# Tuning a minibinder against a Caballeronia histidine kinase

The target is a PAS/PAC sensor hybrid histidine kinase from Caballeronia.

Target sequence: MKKILFVDDSKDTADALCAFGSALGHTCAVAYNGESAVSQAAEDTYDIVFLDLMLPDTDGIAVCLEIRKGRSQSARIIALTGSNELIDKERRCIDAWLLKPPRMDELEQLLL

Starting minibinder: SPKEELRRLRKQAKETYEERKHEAKNPEEFENMYNMFDSMFDRLEKKDNPEDPEEYVNAAKDILKAFLKLAKQ

Co-folded model of the target and the binder:
């Protein structure tokens, strides 16, 4: 069982992923913006954070860096991106990247 | 049964996908979106023994609701 935070400003997508993870036996929460994501990650210790990099209020990398300062500092942070163009050397905070929409086999492996 | 209800919801998603795919502005992107949601259904269906059948069915309903909303865009 994992404690998972899904961060996505698309409420429908975030809620579907949360419902899916919960039905598989994980403890799941959602955040629809960066401020909420940082706040929730500071209040609990999450094992995995799925982080949409395009958030309405802030840069997703900034969210990642703030999460690394708190209780969820050891979380596996998986970025969701619409482009594979920005591979990652400059973004050491992120442990893995998935293209949106994520392939289920990639998502499943990260939830194991 | 929870698995029968899941299969019904999954079939509804497939029927909507087949109806709307010819109208999609970006068919490849729409197909990828459908495949993600269908894989969620597939994963739930393959779960051997859901501990909470109501949560299991509600998750399937939420997955369908999300797909149907995106299919209208």
């Amino acid at each position: 069982m994992k404690k998972i935070l899904f961060v996505d400003d698309s409420k429908d997508t975030a809620d579907a992923l949360c419902a899916f993870g919960s039905a598989l036996g994980h403890t799941c929460a959602v955040a629809y913006n960066g401020e909420s994501a940082v706040s929730q990650a500071a209040e609990d210790t999450y094992d995995i954070v799925f982080l949409d990099l395009m958030l309405p209020d802030t840069d997703g990398i900034a969210v990642c860096l703030e999460i690394r300062k708190g209780r969820s500092q050891s979380a596996r942070i998986i970025a969701l991106t619409g482009s594979n163009e920005l591979i990652d050397k400059e973004r050491r905070c992120i442990d893995a990247w998935l293209l949106k929409p994520p392939r289920m086999d990639e998502l499943e492996q990260l939830l194991l | 049964s929870p698995k029968e209800e899941l299969r019904r919801l999954r079939k509804q998603a497939k029927e909507t996908y087949e109806e709307r795919k010819h109208e999609a502005k970006n068919p490849e992107e729409f197909e990828n979106m459908y495949n993600m949601f269908d894989s969620m259904f597939d994963r739930l269906e393959k779960k051997d023994n859901p501990e909470d059948p109501e949560e299991y069915v509600n998750a399937a309903k939420d997955i369908l609701k999300a797909f149907l909303k995106l299919a209208k865009q």

All structures and outcomes here come from computation, and none was measured in an experiment.

## 1. Is R43L predicted to be a gain-of-affinity substitution?

No, predicted affinity falls relative to the starting design, our first reference. Arg43, on the binder's second helix, lies against the target's Phe20 and forms a salt bridge with its Glu108. Leucine keeps some greasy surface but cannot pair with the acid, which may be why the variant has no reliable binding pose.

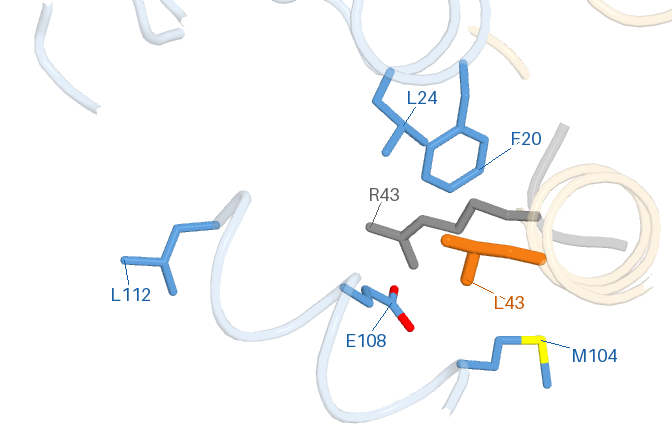
R43L near the target's Phe20, Met104 and Glu108, with the old side chain in gray, the new one in orange and target residues in blue. Each close-up shows one of several predicted models, with close polar atoms joined by dashes; the text goes by what most predictions agree on, which may be fewer bonds.

## 2. Do S39V and E55M together improve or worsen modelled binding?

They worsen it. The binder's Ser39, on helix 2, meets the target's Met104, while Glu55 on helix 3 rests against target Ser22 and Ala23. Both replacements are more hydrophobic, yet the model cannot place the variant with confidence. Either could be responsible.

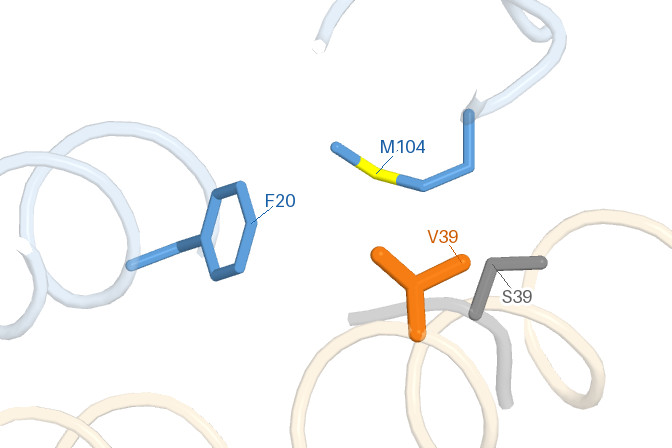
S39V beside target Phe20 and Met104, with the variant overlaid on the earlier pose.

## 3. Is S39L with L44F predicted to be beneficial, detrimental or neutral?

Strongly detrimental. The pair adds bulk where binder Ser39 meets target Met104 and where binder Leu44 meets target Phe20. No dependable pose emerges. Crowding is a plausible cause, though it cannot be pinned on either site.

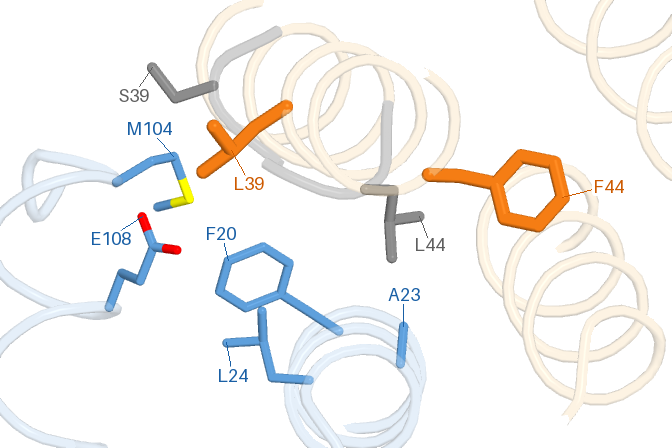
S39L and L44F among target Phe20, Ala23, Leu24, Met104 and Glu108.

## 4. Does E55K come out as affinity-enhancing, affinity-reducing or neutral in the model?

Affinity-enhancing, by a wide margin. Where the binder's glutamate rested against target Ser22 and Ala23, lysine contacts Ala23 and hydrogen-bonds to its backbone. Binder Tyr56 also reaches Ala23 and binder Asn32 reaches target Pro101, while binder Ala59 leaves target Ala19.

Ala23 lies near the C-terminal end of a target helix, where exposed carbonyl oxygens tend to favor a positive charge. That may explain why lysine suits the spot better than glutamate. The E55K design becomes the reference.

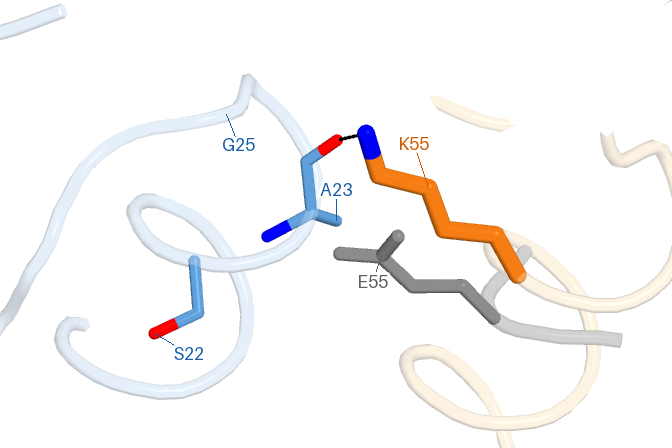
E55K near target Ser22, Ala23 and Gly25, with the old binder overlaid on the new pose.

## 5. Going by predicted binding, is A66I one to keep or toss?

Either, since predicted binding is about the same. Ala66 on the binder's helix 3 touches target Asp12, and isoleucine extends that contact to Asp15 and Ala16. A greasy side chain probably gains little beside two acids. The reference keeps its alanine.

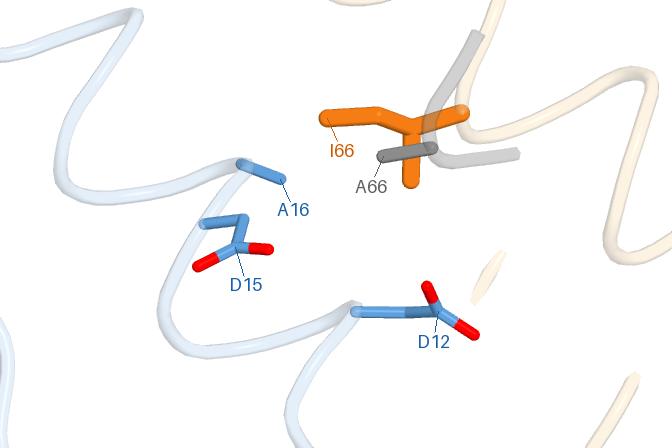
A66I beside target Asp12, Asp15 and Ala16.

## 6. Is K61E expected to compromise binding relative to the reference?

No, it roughly matches it. Neither lysine nor glutamate at this helix 3 position makes lasting contact with the target, which probably lets the charge reversal pass unnoticed. It is not carried forward.

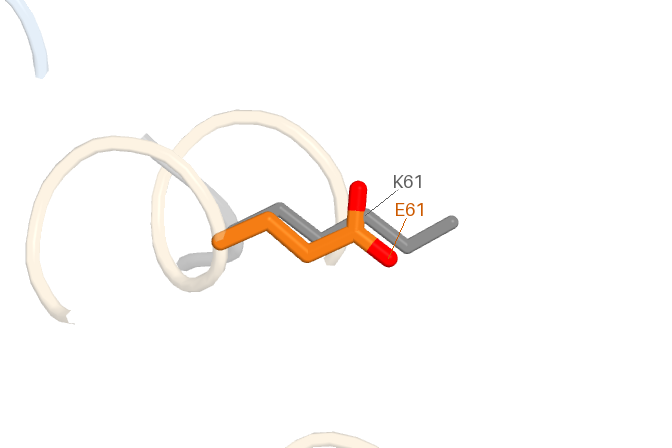
K61E, with no target residue close enough to draw.

## 7. Do F37W and R43S together bring a predicted gain in affinity?

No, predicted affinity drops sharply. Binder Phe37, on helix 2, touches target Ala16, and the larger tryptophan reaches Thr13 as well. Serine at binder position 43 still meets target Phe20 but trades the Glu108 salt bridge for a hydrogen bond. The extra bulk, the lost charge or both could be to blame.

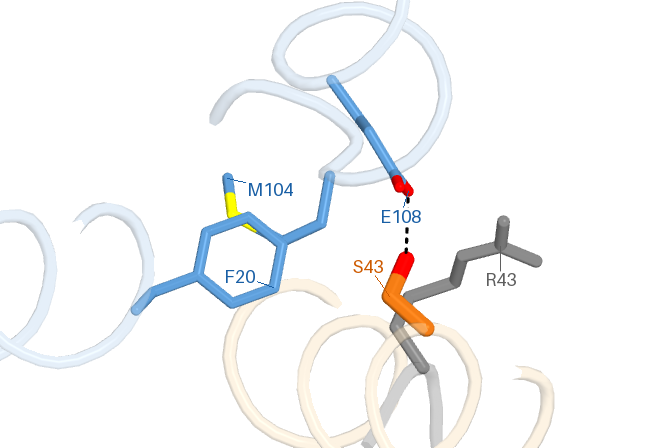
R43S near target Phe20, Met104 and Glu108.

## 8. Does D62E improve or worsen computed binding?

It worsens it. Asp62 on the binder's helix 3 only grazes target Ala19. The longer glutamate makes fuller contact but brings its negative charge close to target Asp15, and repulsion likely outweighs the gain. Binder Lys55 also loses its backbone hydrogen bond.

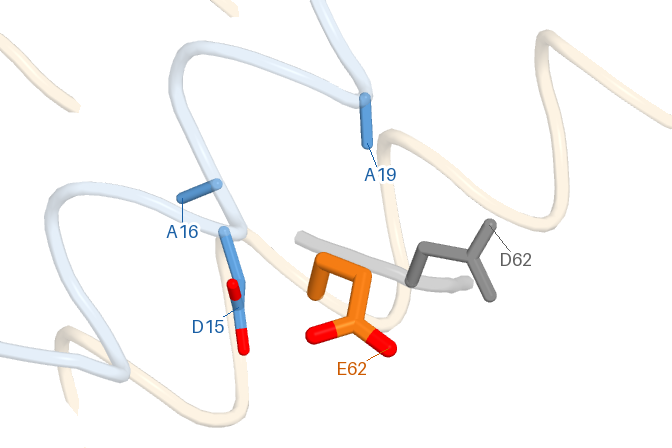
D62E beside target Asp15, Ala16 and Ala19.

## 9. Is the predicted effect of L70I beneficial, detrimental or neutral?

Neutral. Leu70, late in the binder's helix 3, skims target Asp12 and Thr13, while isoleucine settles against Asp12. Exchanging similar side chains at the rim seems to matter little, and the reference stands.

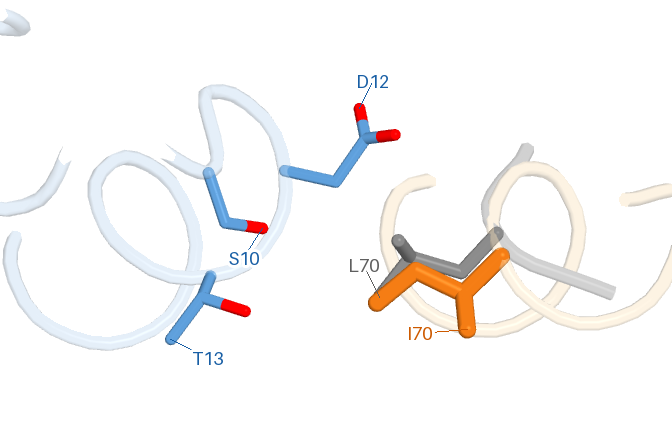
L70I near target Ser10, Asp12 and Thr13.

## 10. How does the model class M40L with A66K: affinity-enhancing, affinity-reducing or neutral?

Heavily affinity-reducing. Binder Met40 sits in the middle of a hydrophobic patch formed by target Ala16, Leu17, Phe20 and Met104, and branched leucine may fit it less well than flexible methionine. Lysine in place of binder Ala66 could in principle pair with target Asp12, but the pose is too uncertain to show this or to separate the two effects.

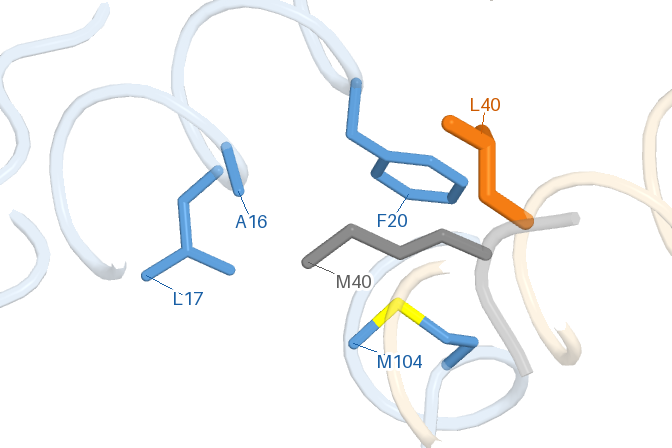
M40L amid target Ala16, Leu17, Phe20 and Met104.

## 11. M40N with L44M: keep or toss, on predicted binding?

Toss, as predicted binding is far weaker and no convincing pose remains. Short, polar asparagine replaces the binder's Met40 in the hydrophobic patch, while methionine replaces its Leu44 against target Phe20. Asparagine looks the poorer chemical match, but it was not tested alone.

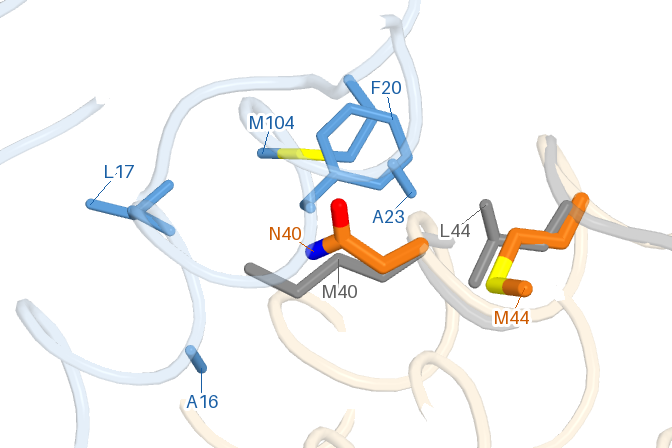
M40N and L44M near target Ala16, Leu17, Phe20 and Met104, with the variant overlaid on the earlier pose.

## 12. Do F37K and K69N compromise modelled binding relative to the reference?

No, they about match it. Lysine at binder position 37 keeps phenylalanine's contact with target Ala16 and adds a salt bridge to Asp12. Meanwhile, asparagine at binder position 69 gives up lysine's contact with that same acid, and binder Ile63 slips off target Phe20. Gains and losses may cancel. Neither substitution is kept.

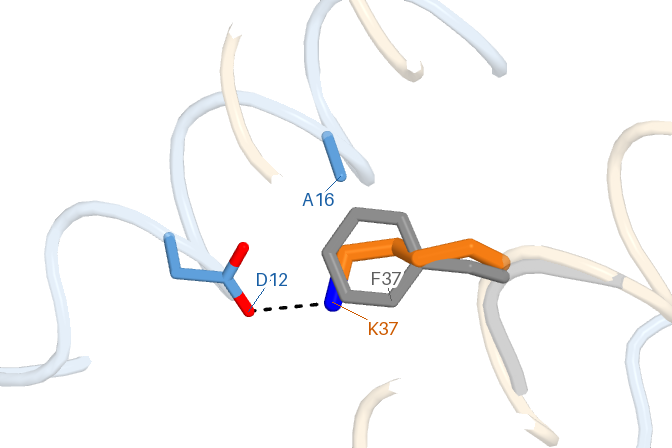
F37K beside target Asp12 and Ala16.

## 13. Is L44K a gain-of-affinity substitution in the model?

No, modelled affinity suffers a large loss. Binder Leu44 lay against target Phe20, whereas lysine finds no steady partner and the pose shifts. Binder Phe37 and Met40 lose target Ala16, and Met40 also loses Leu17.

New contacts appear, including a salt bridge from binder Asp42 to target Arg103, but do not make up the difference. Leucine's fit against Phe20 seems to help hold the whole helix in place.

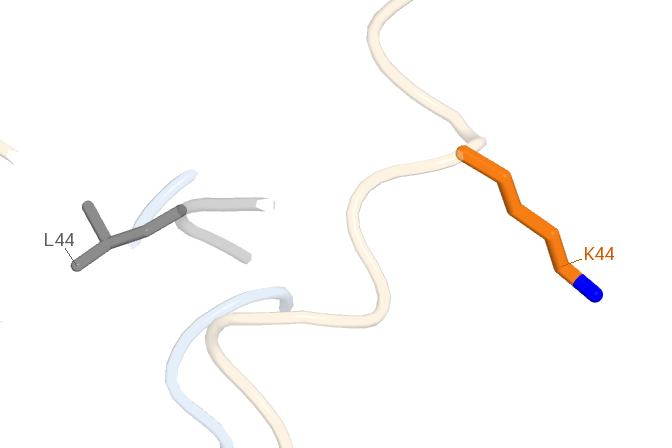
L44K with the old binder overlaid on the new pose and no target residue close enough to draw.

## 14. Should we expect F37Y to improve or worsen binding?

The prediction is that it worsens it. Tyrosine keeps the binder's contact with target Ala16, and its added hydroxyl gains no new partner. Binder Lys55 loses its hydrogen bond to the target's Ala23 backbone, but the contacts offer no clear reason for the decline.

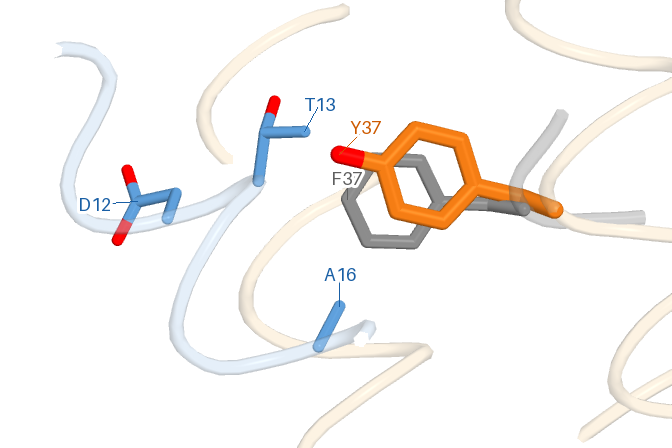
F37Y near target Asp12, Thr13 and Ala16.

## 15. Is I63V with L70H computed to be beneficial, detrimental or neutral?

Very detrimental. Ile63, on the binder's helix 3, leans on target Phe20, whereas the shorter valine only brushes Ala16. Histidine at binder position 70 meets target Asp12, which leucine had skimmed. Losing the Phe20 contact may contribute, but trial 12 lost it without a net cost, so the cause remains open.

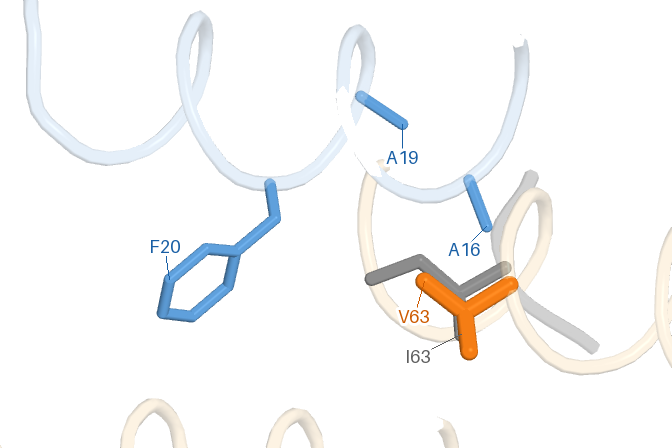
I63V near target Ala16, Ala19 and Phe20.

## 16. Is M36Q with K69T predicted to enhance affinity, reduce it or leave it alone?

To reduce it greatly, leaving no trustworthy pose. Met36 on the binder's helix 2 lies against target Thr13, Pro101 and Pro102, and binder Lys69 touches target Asp12. Polar glutamine is probably a poorer partner for proline rings, although the loss of lysine may matter too.

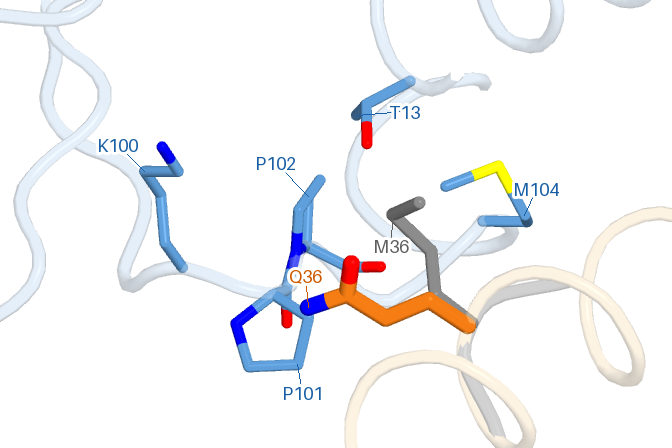
M36Q near target Thr13, Pro101 and Pro102, with the variant overlaid on the earlier pose.

## 17. Keep or toss M40E with L70Y, judging by computed binding?

Toss, because computed binding is much worse. Glutamate puts a charge where binder Met40 met the target's hydrophobic patch, and tyrosine adds bulk at binder position 70, near target Asp12 and Thr13. The model finds no secure placement. Burying an acid is the likelier problem, though the pair cannot prove it.

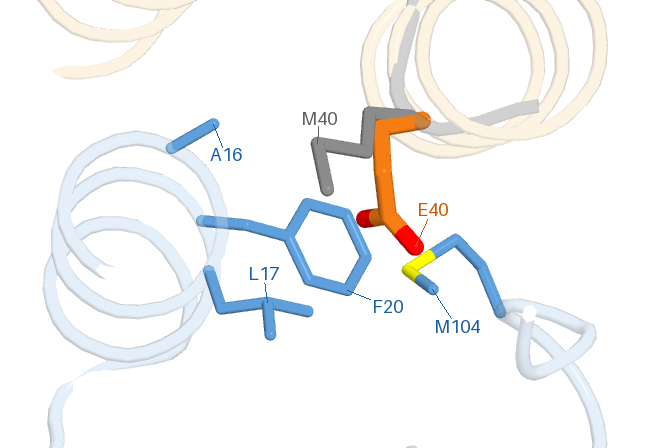
M40E amid target Ala16, Leu17, Phe20 and Met104, with the variant overlaid on the earlier pose.

## 18. Are N32D and S39G predicted to compromise binding relative to the reference?

No, they are an improvement. Aspartate at binder position 32 keeps asparagine's contact with target Pro101, while glycine at position 39 makes only glancing contact with target Met104, less than serine did. Removing that side chain might let the helix settle better, but the contacts do not explain the gain or divide the credit.

Binder Lys55 loses its backbone hydrogen bond here too, so that bond appears dispensable. Both substitutions join E55K in the new reference.

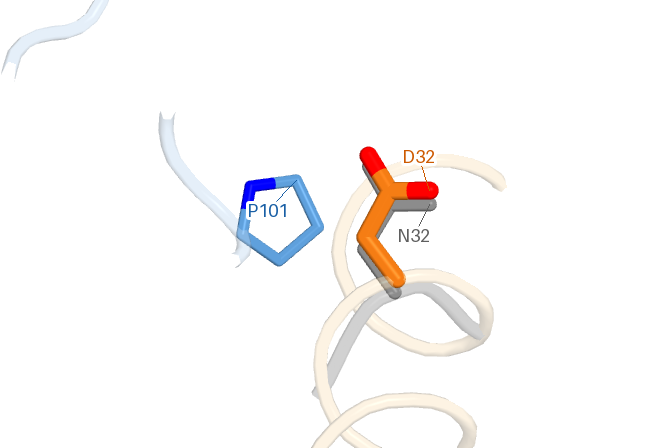
N32D beside target Pro101.

## 19. Is F37W by itself predicted to be a gain-of-affinity substitution?

No, predicted affinity falls steeply. As in trial 7, the binder's tryptophan adds target Thr13 to phenylalanine's contact with Ala16, and here binder Met36 also picks up target Pro101. The added contacts do not account for the loss, but the ring may simply be too large. Tryptophan could therefore have caused much of the drop in trial 7.

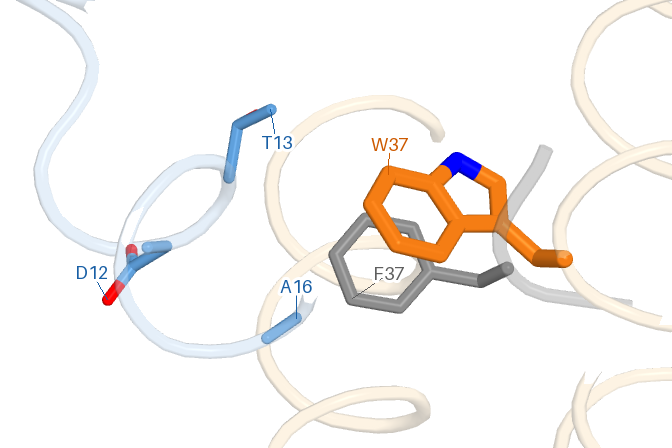
F37W near target Asp12, Thr13 and Ala16.

## What the predictions favor

The best design carries N32D, S39G and E55K. It has a confidently modelled interface and is predicted to bind far better than the starting design.

Final minibinder: SPKEELRRLRKQAKETYEERKHEAKNPEEFEDMYNMFDGMFDRLEKKDNPEDPEKYVNAAKDILKAFLKLAKQ

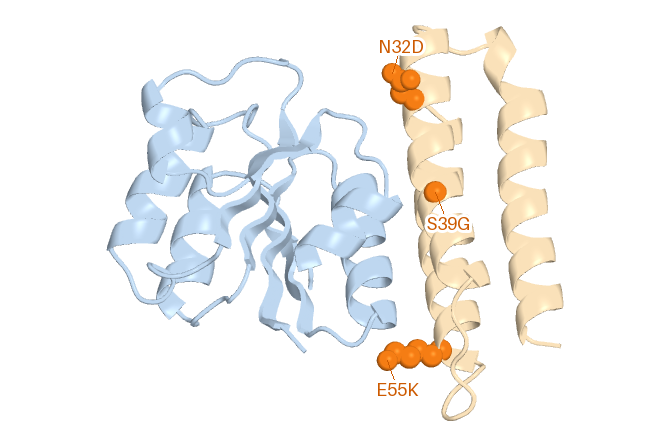
The final complex, with the target in pale blue, the binder in pale orange and the side chains changed from the start as orange spheres.

The predictions favor a hydrophobic center on the target's Ala16, Leu17, Phe20 and Met104, supplied by binder Met40, Leu44 and Ile63, with binder Met36 against target Pro102. Avoid a charge at position 44. Replacements at 36, 40 and 63 all fared badly, though always in pairs.

Around that center, the model prefers binder Arg43, which joins Lys47 in salt bridges to target Glu108, and binder Lys55 beside target Ala23, the clearest single gain. Binder Asp32 and Gly39 are favored as a pair. Position 39 seems best kept small, and position 37 should not grow from phenylalanine to tyrosine or tryptophan.

Binder positions 61, 66 and 70 tolerate the single substitutions tried without benefiting from them. Near the target's Asp12 and Asp15, extra hydrophobic contact earns little in the predictions, and a longer acidic side chain at binder position 62 is best avoided.